Side-chain substitutions in a minibinder against receptor-type tyrosine-protein phosphatase beta

The surface covered by the binder lay on a fibronectin type-III domain of human receptor-type tyrosine-protein phosphatase beta. It consisted mostly of β-strands, where threonines, a histidine and a phenylalanine were exposed among charged residues, together with a short loop bearing an aspartate and a glycine.

Target sequence: VPSSVSGVTVNNSGRNDYLSVSWLLAPGDVDNYEVTLSHDGKVVQSLVIAKSVRECSFSSLTPGRLYTVTITTRSGKYENHSFSQERT

Starting minibinder, 90 residues: QFLVDIEFDLKAQRQDPRRLARILRRYNGKEFRGNRIRFPAAPSKDRIRIEIVLEADAERHARIAALAFSVMRFGLSPLGRFRSEARRLN

This is the structural model for those sequences.
């Protein structure tokens, strides 16, 4: 089971339709990350991110909404997760 | 629709039994924000099992959405261990 990412930061950068997400790379052998943005149990957007990348962003979001960011670290058949929230 | 069955191991982060009882009273057998929620076994301070039926376009998204919902809505720790399985309903 891979380690989850740490140091997750979610920042709206003073905007009401945007979120920037950054993290510290998970130690060990990682195939990729998937960063998923959800609200009330529904996936809004999701991005598959290469193993060497530690940031991504989401635009065209609904203003004032509390989003949950889930970063899924995948290695082979195993995965682990980190969570954070931010309002736009 | 997917049914997602999640089990959290609470040993590293024990929960107040009164809090668990309040969560069951509020959510068990109910629909919340389009998600149907059930607790198929009595939770203990070591373990809670949750079934969530929700809309998703893929199994992996159903598992992620249910997990995120459970962590945020029920206040379950992202530091704890868990397992999940999802299956399509139809």
């Amino acid at each position: 089971v891979p380690s989850s990412v740490s140091g997750v930061t979610v920042n709206n950068s003073g905007r009401n339709d945007y979120l920037s997400v950054s993290w510290l790379l998970a130690p060990g052998d990682v195939d990729n990350y998937e960063v998923t943005l959800s609200h009330d149990g529904k996936v809004v957007q999701s991005l598959v991110i290469a193993k060497s990348v530690r940031e991504c962003s989401f635009s065209s979001l609904t203003p004032g909404r509390l989003y949950t960011v889930t970063i899924t670290t995948r290695s082979g058949k195993y995965e682990n997760h980190s969570f954070s929230q931010e309002r736009t | 629709q997917f049914l997602v069955d999640i089990e959290f191991d609470l040993k590293a982060q024990r929960q107040d039994p009164r809090r668990l009882a309040r969560i069951l009273r509020r959510y068990n057998g109910k629909e919340f924000r389009g998600n149907r929620i059930r607790f198929p076994a009595a939770p203990s301070k070591d373990r809670i099992r949750i079934e969530i039926v929700l809309e998703a376009d893929a199994e992996r998204h159903a598992r992620i959405a249910a997990l995120a919902f459970s962590v945020m809505r029920f206040g379950l720790s992202p530091l704890g261990r868990f397992r999940s399985e999802a299956r399509r309903l139809n």

The binder's second helix lay across these strands, while its R33 and N35 reached the loop at target D40. Each round made one substitution in the template, meaning the best design up to that point, and was judged against it. All structures and outcomes reflect how a structure prediction model saw the interface, and none was measured in a laboratory.

1. The first round made I64→Y in the binder's second helix, where the isoleucine rested against target T36 and T70. Predicted affinity stayed about level, and the template was kept. The tyrosine reached instead to target T72, E79 and H81 and hydrogen-bonded to R74 and E79, while binder H61 gained a hydrogen bond to target S46. The new interactions may only have compensated for leaving the original threonines.

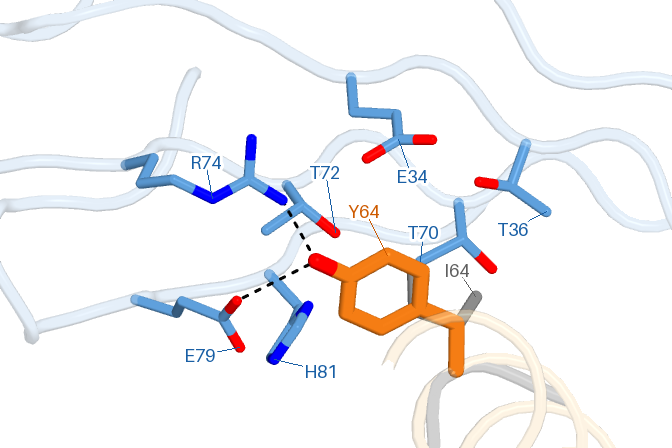
I64→Y, with the old side chain in gray, the new one in orange, and target residues including T36, T70, R74 and E79 in blue. Dashes in these pictures mark polar contacts in a single prediction; some don't hold up in repeat predictions, and the text doesn't count them.

2. Binder A68, a turn along the helix and in contact with target F83, underwent A68→L. The substitution was expected neither to help nor to hurt, and was set aside. Leucine touched target T68 as well as F83, and binder H61 bonded to target S46, but binder R33, N35 and A65 lost contacts with the target's D40–G41 loop. Gains on the strands were perhaps offset at the loop.

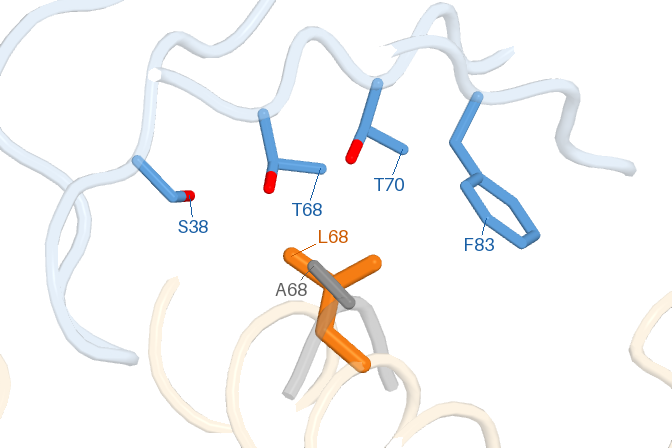
A68→L beside target S38, T68, T70 and F83.

3. R63→N replaced an arginine of the second helix that formed a salt bridge with target E79. The variant underperformed in silico and was dropped. The asparagine could not be placed reliably, so its contacts were unknown, although a short, neutral amide would be unable to reproduce the charge pairing.

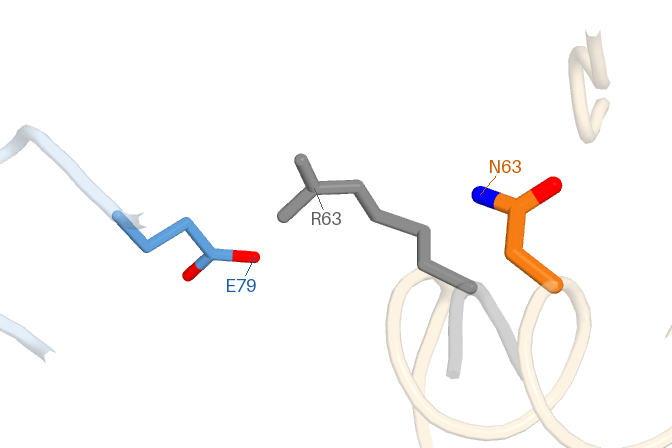
R63→N with target E79.

4. In the binder's fourth strand, L54→N altered a leucine that only grazed target G41. The prediction was essentially unchanged, and the template stood. Asparagine was equally peripheral. Elsewhere, binder M72 gained contact with target F83 and S84, while binder F69 and R73 lost their hold on the target loop, shifts that may have balanced out.

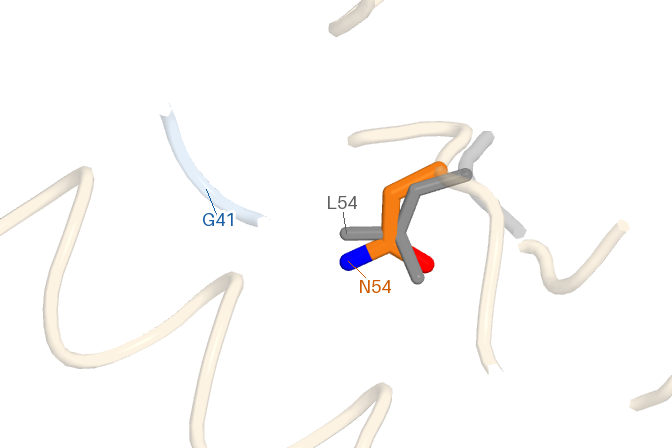
L54→N near target G41.

5. V71→M lengthened a side chain of the second helix that lay against target F83. Predicted affinity fell, so valine was retained. Methionine touched target F83 and Q85, but binder M72 exchanged target Q85 for D40, binder L67 lost target H81, and binder A68 lost target F83. The longer residue probably disturbed the seating of its neighbours.

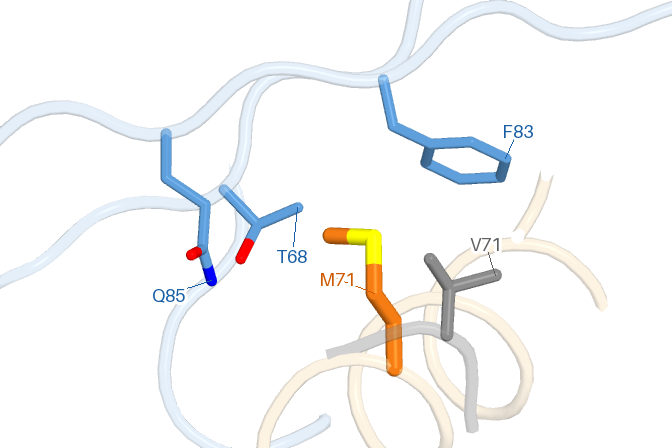
V71→M among target T68, F83 and Q85.

6. A68→T introduced a small polar residue where the binder's alanine met target F83. It performed on a par with the template and was not adopted. The threonine contacted target T68 and F83 and hydrogen-bonded to target T70, while binder N35, A65 and F69 lost contacts at the target loop. As with leucine, added bulk seemed to trade one part of the interface for another.

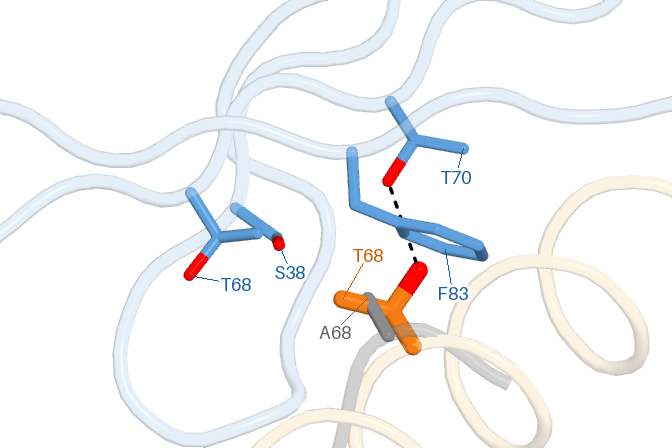
A68→T beside target S38, T68, T70 and F83.

7. Binder R73, in the second helix, formed a salt bridge with target D40, and R73→Q removed its charge. Predicted binding hardly moved, leaving the template as it was. Glutamine found no lasting partner and binder F69 left the target loop, whereas binder M72 gained target F83 and S84. This salt bridge appeared dispensable.

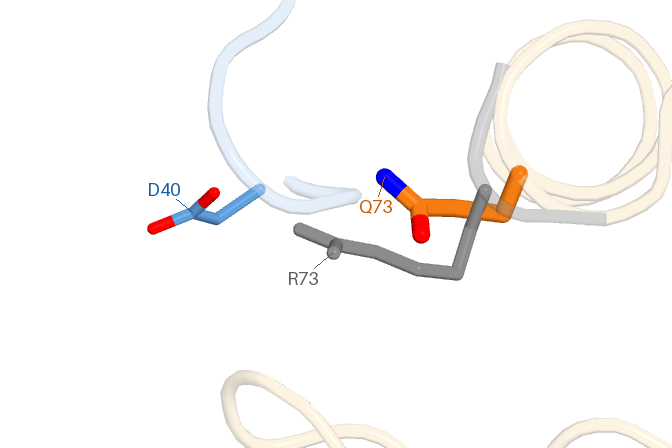
R73→Q with target D40.

8. This round returned to the binder arginine paired with target E79, making R63→H. The substitution was predicted to weaken binding and was discarded. Histidine made no persistent contact, and although binder M72 reached target L66, binder L67 lost target H81 and binder A68 and V71 lost target F83. Taken with the asparagine result, this suggested a need for arginine's reach, its charge, or both.

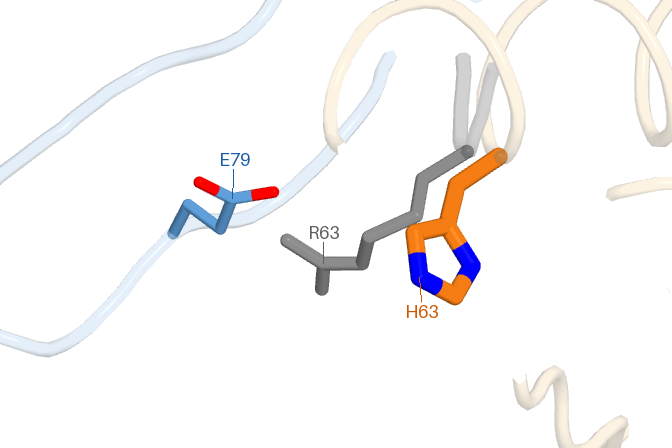
R63→H with target E79.

9. I64→R placed a long, charged residue where the binder's isoleucine covered target T36 and T70. Predicted affinity fell sharply, and isoleucine stayed. No dependable arrangement emerged for the arginine, so contacts could not explain the loss. Since tyrosine had been tolerated, the cost of burying a charge, possibly near target R74, was a likelier cause than size alone.

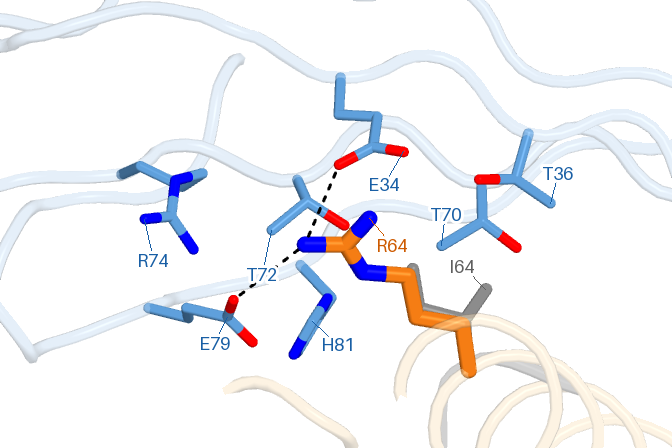
I64→R amid target E34, T36, T70, T72, R74, E79 and H81.

10. F69→Y added a hydroxyl to the ring in the second helix that leaned on target D40 and G41. The variant slightly outperformed the template in silico and took its place. Tyrosine kept the same contacts, and binder N35 gained a hydrogen bond to target K42. Any benefit may therefore have come indirectly, through a small adjustment around the loop.

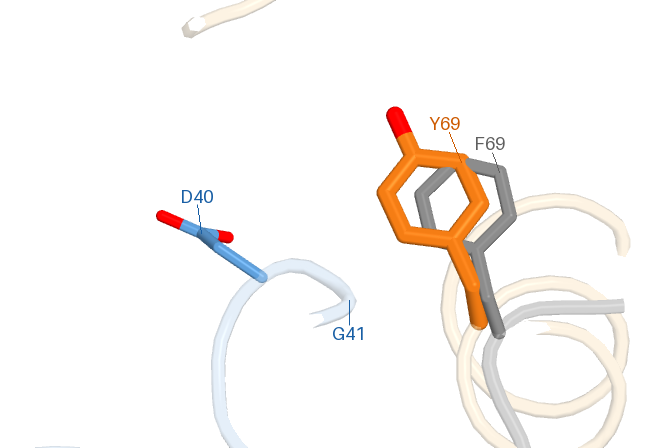
F69→Y against target D40 and G41.

11. R26→E reversed a charge in the binder's first helix, at a position with no regular contact with the target. The result was a near tie in predicted affinity, and the substitution was not carried forward. Glutamate likewise engaged nothing on the target, presumably lying too far away for its charge to matter.

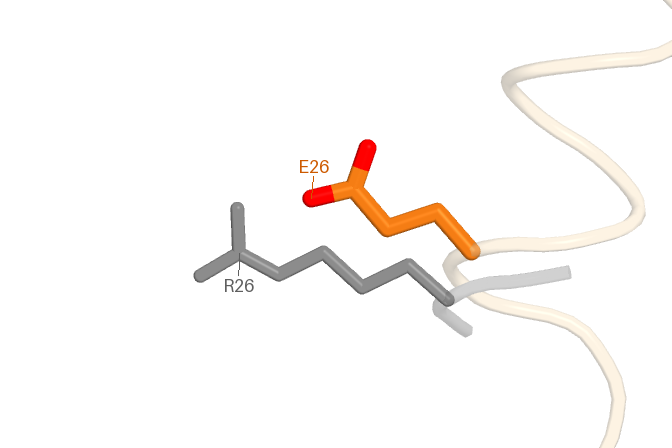
R26→E, with no target residue near enough to be drawn.

12. In a binder loop, R33→Y exchanged the arginine that formed a salt bridge with target D40 for an aromatic residue. This design was predicted to bind more weakly and was rejected. The tyrosine still lay against D40, but contact with a neutral ring was apparently a poor replacement for charge pairing.

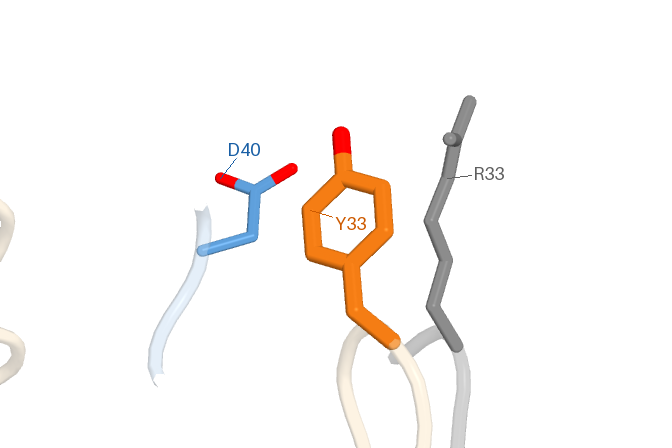
R33→Y with target D40.

13. R33→I put a branched hydrocarbon in place of the same partner of target D40. The substitution was expected to hurt, and arginine remained. Isoleucine touched D40, but binder Y69 and R73 lost their contacts with that aspartate, and binder N35 lost its bond to target K42. Both neutral replacements thus pointed to the value of a positive charge here.

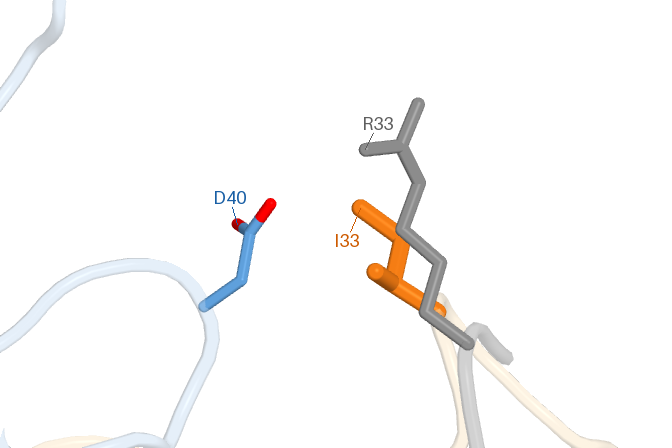
R33→I with target D40.

14. The binder's own S84, in its fifth strand, had no stable contact with the target before S84→K. Predicted affinity rose, and this variant, which also carried Y69, became the template. Lysine formed a salt bridge with target E79 and both hydrogen-bonded to and lay against target H81. These additions seemed to outweigh the accompanying costs: binder R63 came near the like-charged target R74, and binder N35, R73 and P78 lost contacts with target K42, D40 and F83, respectively.

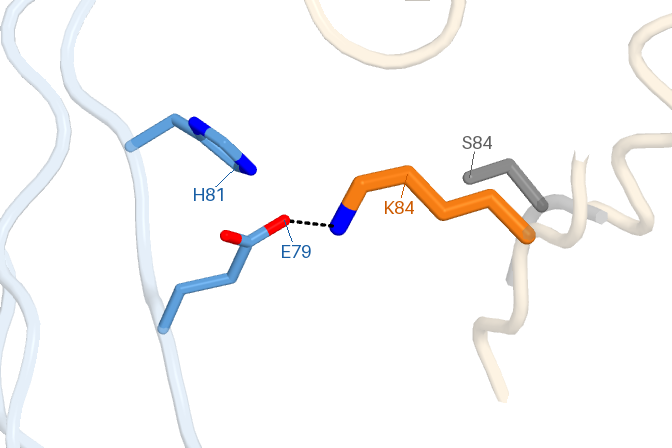
S84→K in the binder, with target E79 and H81.

15. N35→Y enlarged a residue of the binder's third strand that hydrogen-bonded to the backbone of target D40. The design underperformed in silico and was not kept. Tyrosine bonded instead to the backbone of target G41 and rested on that glycine, which binder Y69 no longer touched. The two rings may have competed for room at the loop.

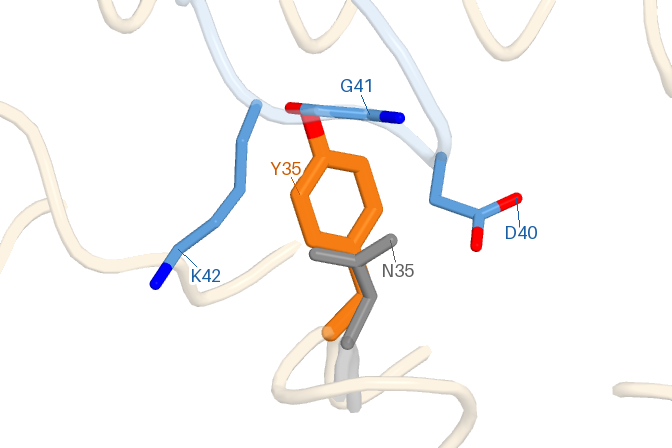
N35→Y near target D40, G41 and K42.

16. Y69→F removed the hydroxyl from the binder ring lying on target D40 and G41, restoring the starting residue. The variant was predicted to bind more tightly and became the template. Phenylalanine touched only G41, and binder P78 regained target F83. The preference seen in round 10 had reversed, perhaps because binder K84 had changed how the binder sat, although the contacts did not establish this and the earlier advantage had been slight.

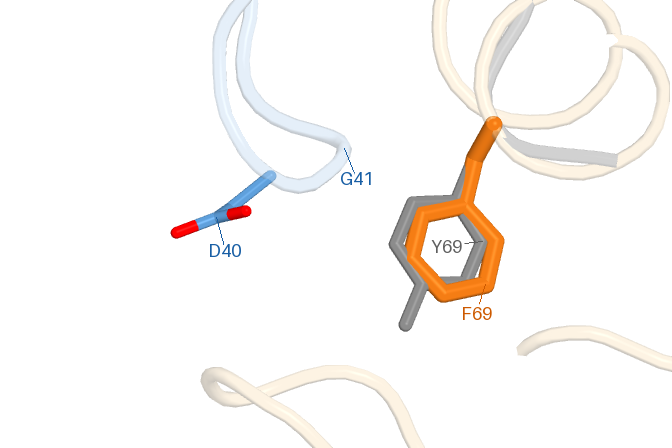
Y69→F against target D40 and G41.

17. In the second helix, L67→S shortened a side chain that spanned target H81 and F83. A fall in predicted affinity followed, and leucine was kept. Serine retained F83 but lost H81, while binder R33 gained a backbone hydrogen bond with target K42. The small polar residue probably covered the target's rings less effectively.

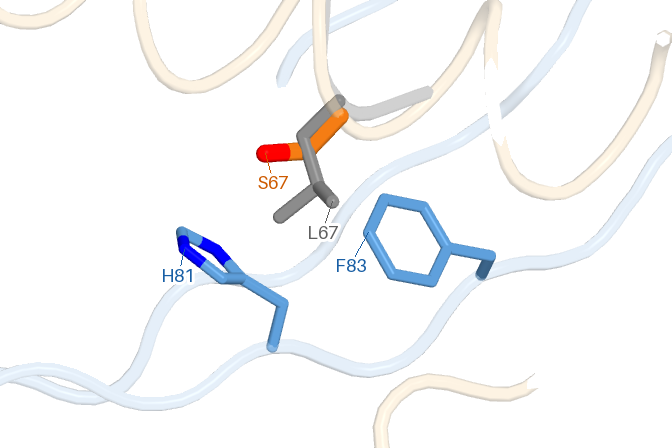
L67→S beside target H81 and F83.

18. K84→R preserved the charge of the binder lysine that engaged target E79 and H81. The substitution was predicted to weaken binding, and the template kept lysine. Arginine made the same salt bridge, hydrogen bond and packing interaction, so the contacts did not account for the difference. Its broader guanidinium group may simply have fitted less well.

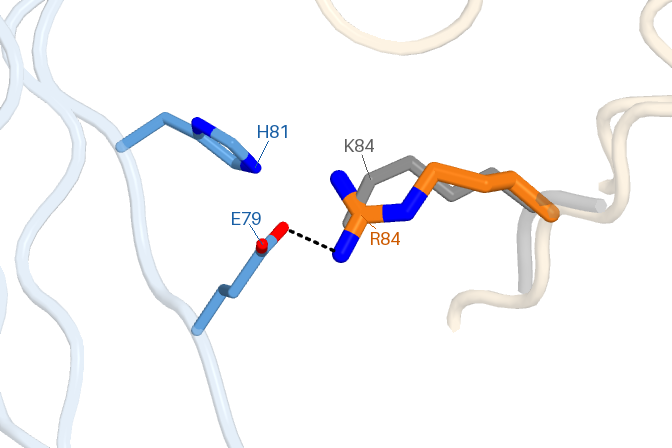
K84→R with target E79 and H81.

The best design overall was the template from round 16. Because position 69 had returned to phenylalanine, it differed from the start only by S84→K. It outperformed the starting design in silico by a wide margin, although its interface was predicted with only moderate confidence.

Final sequence: QFLVDIEFDLKAQRQDPRRLARILRRYNGKEFRGNRIRFPAAPSKDRIRIEIVLEADAERHARIAALAFSVMRFGLSPLGRFRKEARRLN

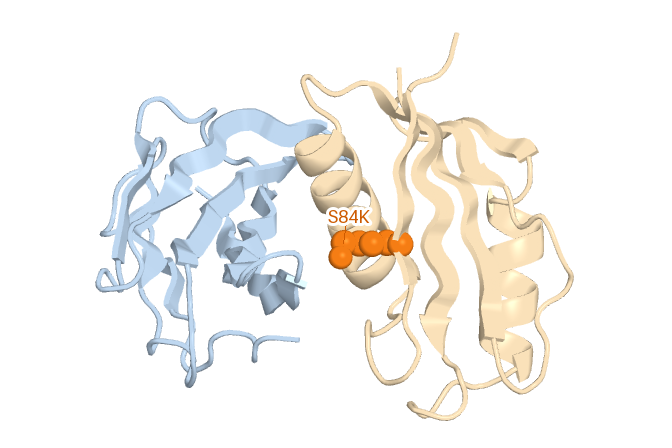
The final complex, with the target in pale blue, the binder in pale orange and the side chain introduced by S84→K as orange spheres.

Taken together, the predictions favored a binder with a nonpolar helical face flanked by positive charges. At its centre, binder I64 covered target T36 and T70, binder L67 spanned target H81 and F83, and binder A68, V71 and M72 gathered around target F83. At the edges, the preferred residues were arginine at binder position 33 for target D40, arginine at 63 for target E79, and lysine, rather than serine or arginine, at 84 for target E79 and H81. Beside the target loop, asparagine was favored over tyrosine at binder position 35, as was phenylalanine at 69 once K84 was present. Binder R60 and H61 engaged target E34, but their importance went untested.

The predictions argued most strongly against arginine at binder position 64, and also against removing the charge at 33 or 63, shrinking 67 to serine, or lengthening 71 to methionine. The substitutions tried at 26, 54, 68 and 73, like tyrosine at 64, made little difference. New contacts often came with losses elsewhere, so their presence alone was a poor guide to predicted affinity.